# A nanobody on a YjcQ family protein, one replacement at a time

## The target and its site

Our target is a YjcQ family protein from Bacillota, and the chain we work with may be a single domain of it.

Target sequence: MAKNDYYTVVYYVLSYLYECLKAGQKPKREILDLSTYPEKISDEYLIYIYKNLTNDKYLDGITFVSLPRLGIDKNLEYFKNYEDAVITPKGIEFLQENSLMRKAYDIVKDFKPW

The site is mostly a pair of strand stretches. F64, V65, S66 and L67 form one; L76, E77, Y78, F79 and K80 form the other. The loop residues P68, R69, L70, G71 and I72 sit beside them, with N81 just past the second strand. R29 and Y82 come from helices. So the surface is greasy in the middle, with positive charge at R29 and K80. The structures and the binding effects I describe are all computed, not measured, and whether any of these designs really binds is unknown.

The binder is a nanobody, numbered straight along its chain rather than by an antibody scheme.

Starting sequence: QVQLVETGGGLVQPGGSLRLSCAASGFTFSDSVMGWARQVPGKGLEWVSYITDEGLTFYQDSVKGRFTISRDNAKSTVYLQMNSLKPEDTAVYYCATAEEVPSGGVGSPSWGQGTQVTVSS

Predicted starting complex, target first:
């Protein structure tokens, strides 16, 4: 299981949001946008991950927005409201019960910045 | 009224650097997404870079790693630092405002007059 695998990044994001929730702290942008991540994550992959987390109802509170890219058919997408991001009870259950999350823990524990 | 005035264009050799500036007025600059587009000879307008009100930056693939967008909200100014310039970067560069829209929506940007950048031996 690699650092940039889907479920490794999912663990990183959800476990961070869970710690923020338990501590009563607002999430930091640099952690959620993966700028502190040890490998580069493309903007497209970042948005793919967050859209799936939202669609799967593991995460709530963010807003997806787009900007036109002149000369390119596809708009630029990103998300806002980092400090409003929150893990849902469904996300907590997934984080705690999924066997891939246990494997992702062993990878993430060595580089998480929180 | 929205006004955007670009400066800093000129003639430069390949591998050189230029810094473009855009002075903005007539709107709440600190709340706006700012960006750069360029008109390449024989082609349409293409986007170059965006910087959001929160400071998040985006770049076209062809300029990523060479160009840096920044903003100074106190001076209502956006900048484009262009390094390692190539002949294909030759264009009229326009400063722009952009509207963030819900996915699938349409924005209404405002444009400056442009500044010419020419990269040639």
């Amino acid at each position: 299981m690699a650092k940039n695998d889907y479920y490794t990044v999912v663990y990183y994001v959800l476990s961070y949001l869970y710690e923020c929730l338990k501590a009563g702290q607002k999430p930091k942008r640099e952690i959620l946008d993966l700028s502190t991540y040890p490998e580069k994550i493309s903007d497209e992959y970042l948005i793919y991950i967050y859209k799936n987390l939202t669609n799967d109802k593991y995460l709530d509170g963010i807003t997806f927005v787009s900007l036109p890219r002149l000369g390119i058919d596809k708009n630029l997408e990103y998300f806002k409201n980092y400090e409003d991001a929150v893990i849902t009870p469904k996300g907590i259950e997934f984080l705690q019960e999924n066997s891939l999350m246990r494997k992702a823990y062993d990878i993430v524990k060595d580089f998480k910045p929180w | 009224q929205v006004q955007l005035v670009e400066t800093g264009g000129g003639l430069v050799q390949p591998g050189g650097s230029l810094r473009l500036s855009c002075a903005a007025s007539g709107f709440t600059f600190s709340d706006s997404v700012m960006g750069w587009a360029r008109q390449v000879p024989g082609k349409g307008l293409e986007w170059v870079s965006y910087i959001t009100d929160e400071g998040l930056t985006f770049y076209q693939d062809s300029v990523k790693g060479r160009f840096t967008i920044s903003r100074d909200n106190a001076k209502s100014t956006v900048y484009l630092q262009m390094n390692s310039l190539k002949p294909e970067d030759t264009a009229v560069y326009y400063c722009a405002t952009a509207e963030e829209v819900p996915s699938g929506g349409v924005g209404s940007p405002s444009w400056g007059q442009g500044t010419q950048v020419t990269v040639s031996s």

In the starting model, the framework residues L45, W47 and W111 pack against the target's L70, and V33 in CDR1 packs against L67. CDR2 brings Y50, T52, E54, L56 and F58. CDR3 brings E100, V101 and S103. Each design below changes the parent sequence, meaning the best one so far. Try guessing each outcome before I give it.

## D53S

D53 sits in CDR2, and in the parent sequence it only grazes the target's K80. The replacement swaps a negative charge for a small, neutral hydroxyl.

By the score, this design is level with the parent sequence, which stays as it is. S53 keeps no steady contact with the target. The likely reason is simple: D53 had little contact to lose.

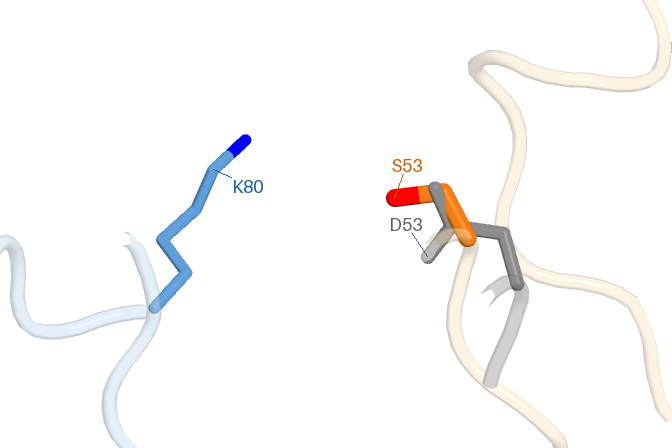
Close-up of D53S, with the old side chain in gray, the new one in orange and the target's K80 in blue. Dashes in these pictures mark polar contacts in a single prediction; the discussion ignores those that don't recur across predictions.

## Y50I

Y50, also in CDR2, packs on the target's L67 and P68, and its side chain hydrogen-bonds to the backbone of P68. Isoleucine is greasy too, but has no ring and no hydroxyl.

The modelled interaction gets weaker, so Y50 stays. The model can't place this design reliably, which leaves no new contacts to read. Presumably isoleucine suits the greasy neighbours but can't replace the hydrogen bond.

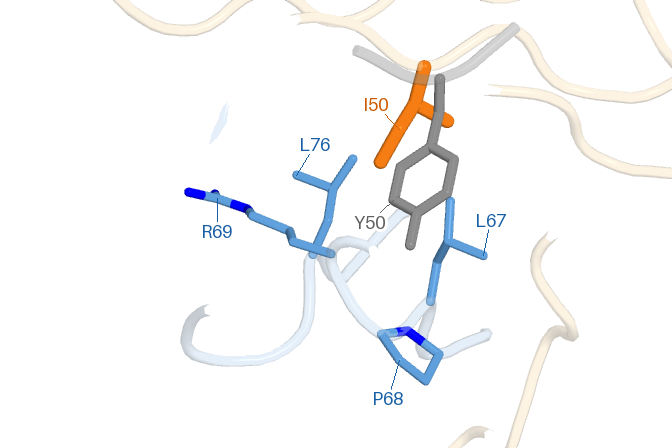
Close-up of Y50I near the target's L67, P68, R69 and L76.

## Y50K

Same position, same contacts at stake: L67, P68 and that hydrogen bond. This time the replacement is long, flexible and positively charged.

This design is inferior by the score, and the parent sequence is kept. Again the predicted placement is too uncertain to yield contacts. A charge beside L67 and P68 is probably a poor trade for an aromatic ring.

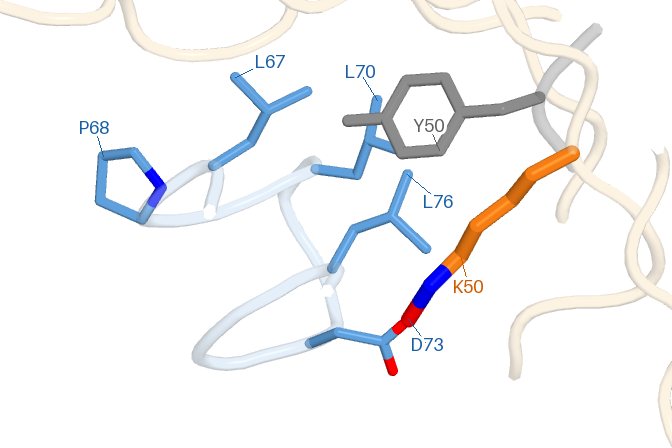
Close-up of Y50K near the target's L67, P68, L70, D73 and L76.

## Y50F, E54S and S103T

Now three replacements at once. Y50F keeps the ring and drops the hydroxyl. E54S removes a charge in CDR2, where E54 makes a hydrogen bond from its backbone to R29. S103T adds a methyl group in CDR3, where S103 hydrogen-bonds to E77.

Together they leave the design inferior by the score, and none is carried forward. The pose isn't dependable, so the new contacts stay unknown. Phenylalanine can't make tyrosine's hydrogen bond to P68, which may contribute, but nothing here separates the three.

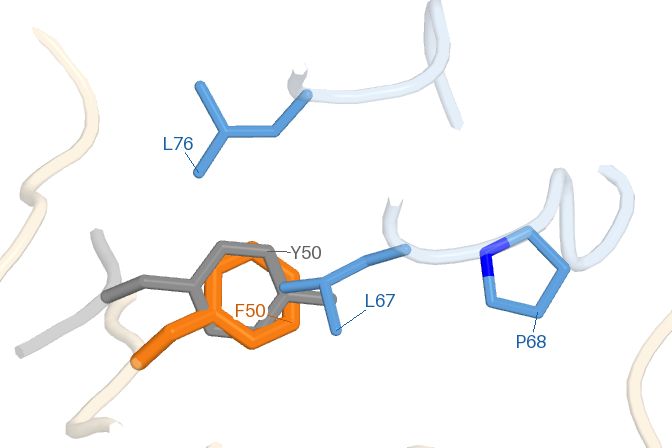
Close-up of Y50F near the target's L67, P68 and L76.

## E54R and E100S

E54R reverses a charge at the CDR2 position whose backbone bonds to R29. E100S shortens a busy CDR3 residue: E100 packs on V65, L67, Y78 and K80, hydrogen-bonds to Y78 and forms a salt bridge with K80.

The modelled interaction gets weaker, and the parent sequence stands. No trustworthy arrangement emerges for the new side chains. Arginine near the target's own R29 and K80 probably brings repulsion, though the pair was tested only together.

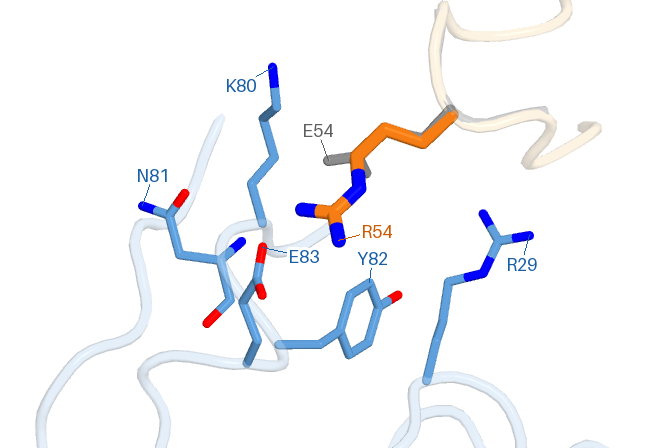
Close-up of E54R, laid onto the earlier design's pose, near the target's R29, K80, N81, Y82 and E83.

## D53E and G55A

Back to CDR2. D53 grazes K80, and G55 grazes R29. D53E keeps the charge on a longer side chain; G55A adds one methyl group.

The score hardly separates this design from the parent sequence, so neither replacement is adopted. Yet E53 now forms a salt bridge with K80, while A55 touches R29 as lightly as G55 did. The contacts alone don't explain why a new salt bridge brings no predicted gain.

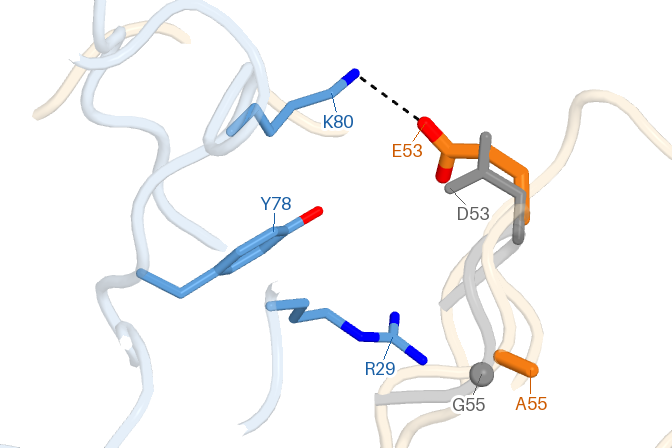
Close-up of D53E and G55A near the target's R29, Y78 and K80.

## V101A

V101 lies in CDR3 and pairs backbone to backbone with the target's S66. Alanine trims the side chain to a single methyl group.

The design is superior by the score, and A101 enters the parent sequence. That is awkward to explain, because the model shows contacts disappearing: the pairing with S66, the E100 hydrogen bond to Y78 and the S103 hydrogen bond to E77. The contact list offers no reason for the gain.

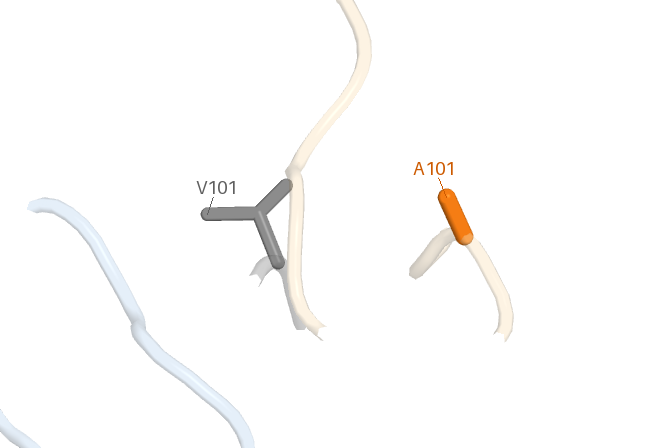
Close-up of V101A, with the old binder laid onto the new pose and no target residue close enough to be drawn.

## T52Y and F58Y

Two CDR2 residues face the second strand. T52 packs on Y78, and F58 packs on L76 and Y78. One replacement is a large increase in size; the other only adds a hydroxyl to a ring.

The modelled interaction gets much weaker, and both are dropped. With no reliable pose, we can't see where the tyrosines go. Crowding from the larger T52Y side chain is one plausible cause, but the two changes can't be told apart.

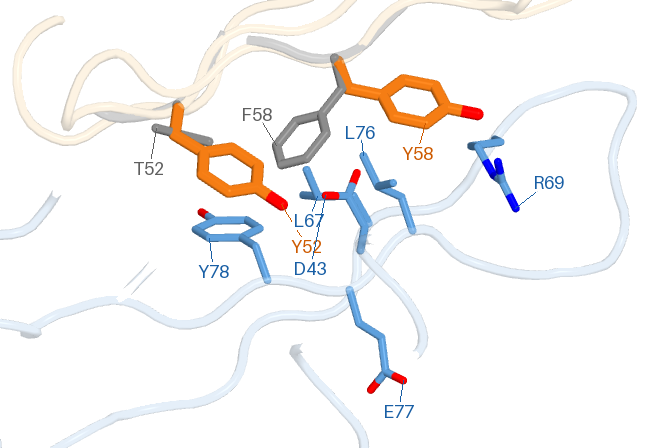
Close-up of T52Y and F58Y, laid onto the earlier design's pose, near the target's D43, L67, R69, L76, E77 and Y78.

## G105E and P109I

Both positions are late in CDR3, and neither has a steady contact in the parent sequence. G105E brings in a charge, P109I a greasy branched side chain.

By the score this design is superior, and both replacements are carried forward. I109 packs on P68 and L70, while E105 hydrogen-bonds through its backbone to S66 and N75. Elsewhere, A101 regains its backbone pairing with S66, E100 its bond to Y78, and S103 gains one to K51. Isoleucine against P68 and L70 is a sensible greasy match, though the credit belongs to the pair.

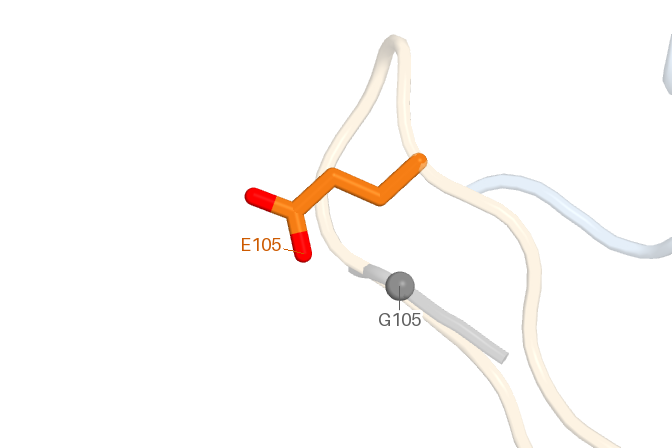
Close-up of G105E, with the old binder laid onto the new pose and no target residue close enough to be drawn.

## A101V and S103V

A101V restores the starting residue at 101, where the backbone pairs with S66. S103V replaces a hydroxyl that hydrogen-bonds to K51 and E77 with a greasy side chain.

The pair makes the design inferior by the score, so A101 and S103 remain. V101 keeps the pairing with S66, and V103 packs on F64, V65 and E77. But the bonds to K51 and E77 are gone, as are both backbone bonds from E105. Those polar losses may outweigh the new packing.

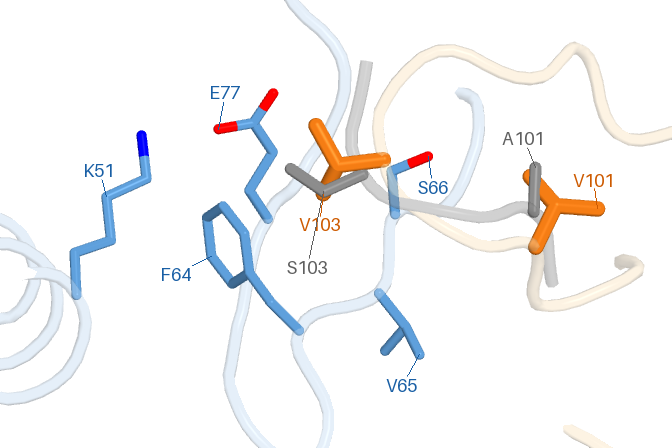
Close-up of A101V and S103V near the target's K51, F64, V65, S66 and E77.

## L56Q, E100A and S103P

Three again. In CDR2, L56 packs on R29 and Y78, and glutamine makes it polar. In CDR3, E100A gives up the salt bridge with K80, the bond to Y78 and much packing, while S103P gives up the bonds to K51 and E77.

The modelled interaction gets stronger, and all three join the parent sequence. Q56 packs on D33, A100 still packs on V65, and P103 packs on F64 and E77. E54 now packs on K80 and Y82, and its side chain bonds to the backbone of N81; E105 loses its bond to N75. Perhaps E54 takes over from E100 at K80, but no single replacement can claim the gain.

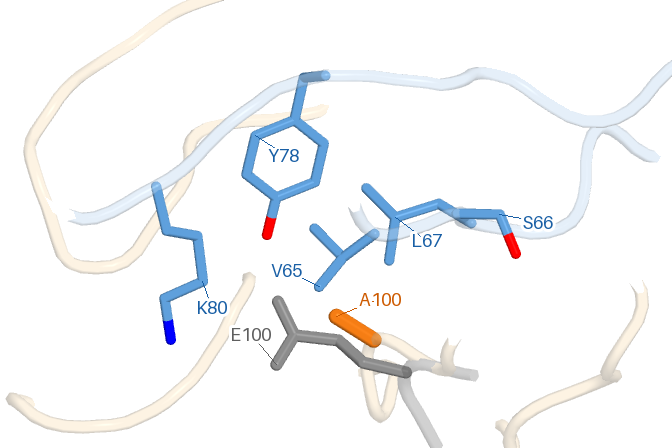
Close-up of E100A near the target's V65, S66, L67, Y78 and K80.

## E54L and A101I

E54 is now well connected: its backbone bonds to R29, and its side chain packs on K80 and Y82 and bonds to the backbone of N81. E54L makes it greasy. A101I enlarges the residue whose backbone pairs with S66.

This design is far inferior by the score, and the parent sequence holds. The prediction doesn't settle on a pose, so the new contacts are a blank. Leucine can't offer K80 a negative charge, a likely part of the problem, but A101I may share the blame.

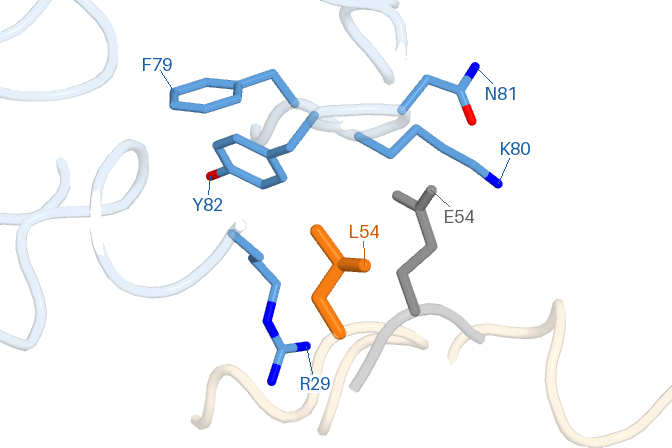
Close-up of E54L near the target's R29, F79, K80, N81 and Y82.

## E54D and A101V

The same two positions, with the same contacts at stake. E54D keeps the charge and shortens the side chain; A101V brings valine back.

The design comes out superior by the score, and both replacements are kept. D54 holds on to R29, K80 and N81, giving up only Y82. V101 keeps its backbone pairing with S66. Around them, Q56 packs on R29 and bonds to the backbone of F79, and A100 reaches L67, while F58 loses D43 and E105 loses S66. Keeping a negative charge by K80 fits the result, though the pair shares the credit.

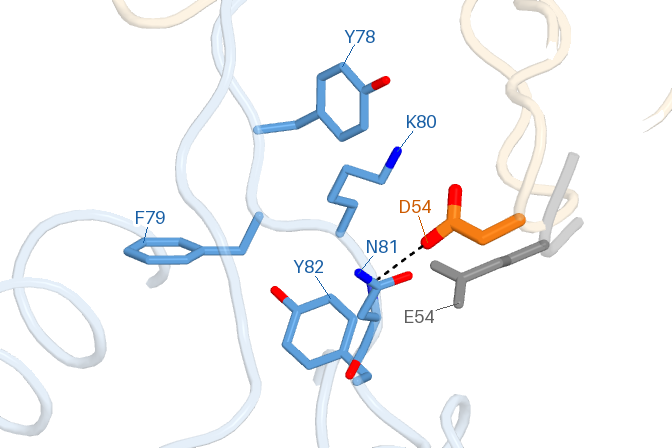
Close-up of E54D near the target's Y78, F79, K80, N81 and Y82.

## V101W and P103Q

In CDR3, V101 pairs with S66 through its backbone, and P103 packs on F64, V65 and S66. The replacements are a very large aromatic and a polar chain.

The modelled interaction gets much weaker, so V101 and P103 stay. W101 only brushes S66, and Q103 finds no steady partner. Y50 loses its packing and hydrogen bond at P68 and moves onto L70, L45 lets go of L70, and F58 regains D43. Tryptophan's bulk probably disturbs the loop, but P103Q came along with it.

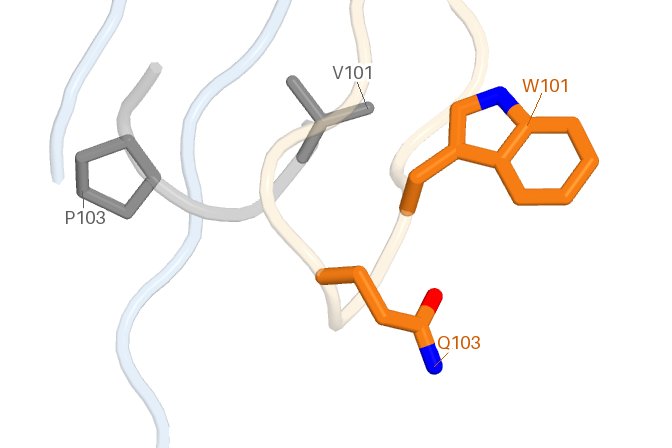
Close-up of V101W and P103Q, with the old binder laid onto the new pose and no target residue close enough to be drawn.

## P103L

Here position 103 changes alone. P103 packs on F64, V65 and S66, and leucine is also greasy, but more flexible.

By the score the design is inferior, and proline remains. L103 actually keeps all three neighbours and adds E77. Q56 gains a hydrogen bond to Y82 and F58 touches D43, but D54 loses its packing on K80 and its bond to N81. The likely cost is therefore in CDR2, not at 103 itself.

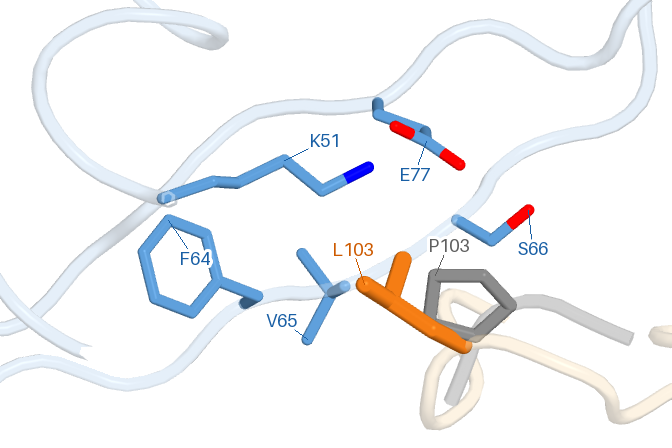
Close-up of P103L near the target's K51, F64, V65, S66 and E77.

## E99Y and A100S

These neighbours start CDR3's contact stretch. E99 merely skims S66 and L67, and A100 packs on V65 and L67. One replacement adds an aromatic ring, the other a hydroxyl.

The modelled interaction gets weaker, and neither is taken up. Y99 adds only a light touch on P68. S100 gains a hydrogen bond to Y78 but loses L67. V101 now packs on S66 and I109 on L70, yet L45 loses L70 and Y50 loses both its contacts with P68. Losing Y50's hold probably matters, whichever replacement causes it.

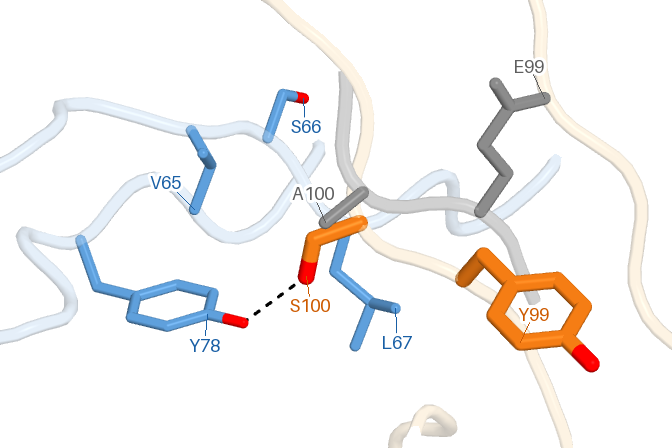
Close-up of E99Y and A100S near the target's V65, S66, L67 and Y78.

## F58L

F58, in CDR2, packs on L76 and Y78. Leucine stays greasy but is smaller and has no ring.

The design is far inferior by the score, so F58 is retained. L58 has no steady contact at all. Y50 loses its packing on P68, G55 its backbone bond to R29, and P103 its packing on S66. Leucine probably can't fill the space the ring occupies.

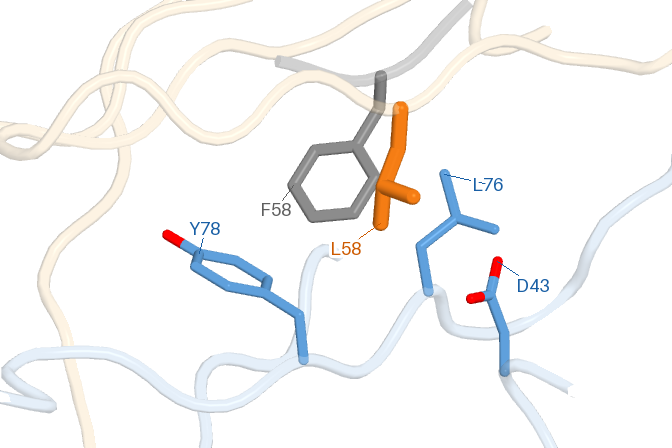
Close-up of F58L near the target's D43, L76 and Y78.

## The best design

The best sequence overall is the parent that came out of E54D with A101V. It differs from the start by E54D, L56Q, E100A, S103P, G105E and P109I; position 101 is back to valine. By the score it is far superior to the start, with a confidently predicted interface.

Final sequence: QVQLVETGGGLVQPGGSLRLSCAASGFTFSDSVMGWARQVPGKGLEWVSYITDDGQTFYQDSVKGRFTISRDNAKSTVYLQMNSLKPEDTAVYYCATAEAVPPGEVGSISWGQGTQVTVSS

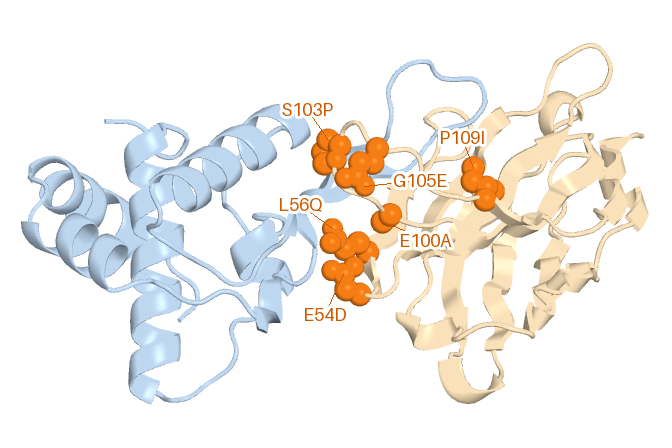
The whole final complex, with the target in pale blue, the binder in pale orange and the side chains that differ from the start as orange spheres.

## What this target wants from a binder

The predictions favor an aromatic anchor at each end of the CDR2 contact. Position 50 wants tyrosine, with a ring for L67 and P68 and a hydroxyl for P68's backbone; isoleucine and lysine each fail alone. Position 58 wants phenylalanine against L76 and Y78. Leucine fails there alone, and tyrosine fails alongside T52Y.

Near R29 and K80, they favor a short acid at 54. Serine, arginine and leucine all appear in weaker designs, though never alone. Position 53 looks tolerant.

In CDR3, position 101 works mainly through its backbone at S66, so a small or medium side chain is the safer choice: alanine and valine both appear in improved designs, isoleucine and tryptophan only in much weaker ones. Proline at 103 suits F64 and V65, and leucine alone is worse. Alanine at 100, glutamine at 56, and glutamate at 105 with isoleucine at 109 belong to improved groups, so their separate worth is unproven.

What to avoid is a positive charge at 50 and probably at 54, the loss of the ring at 58, and great bulk at 101. And don't just count contacts: V101A loses some and improves, while P103L gains one on the spot and gets worse.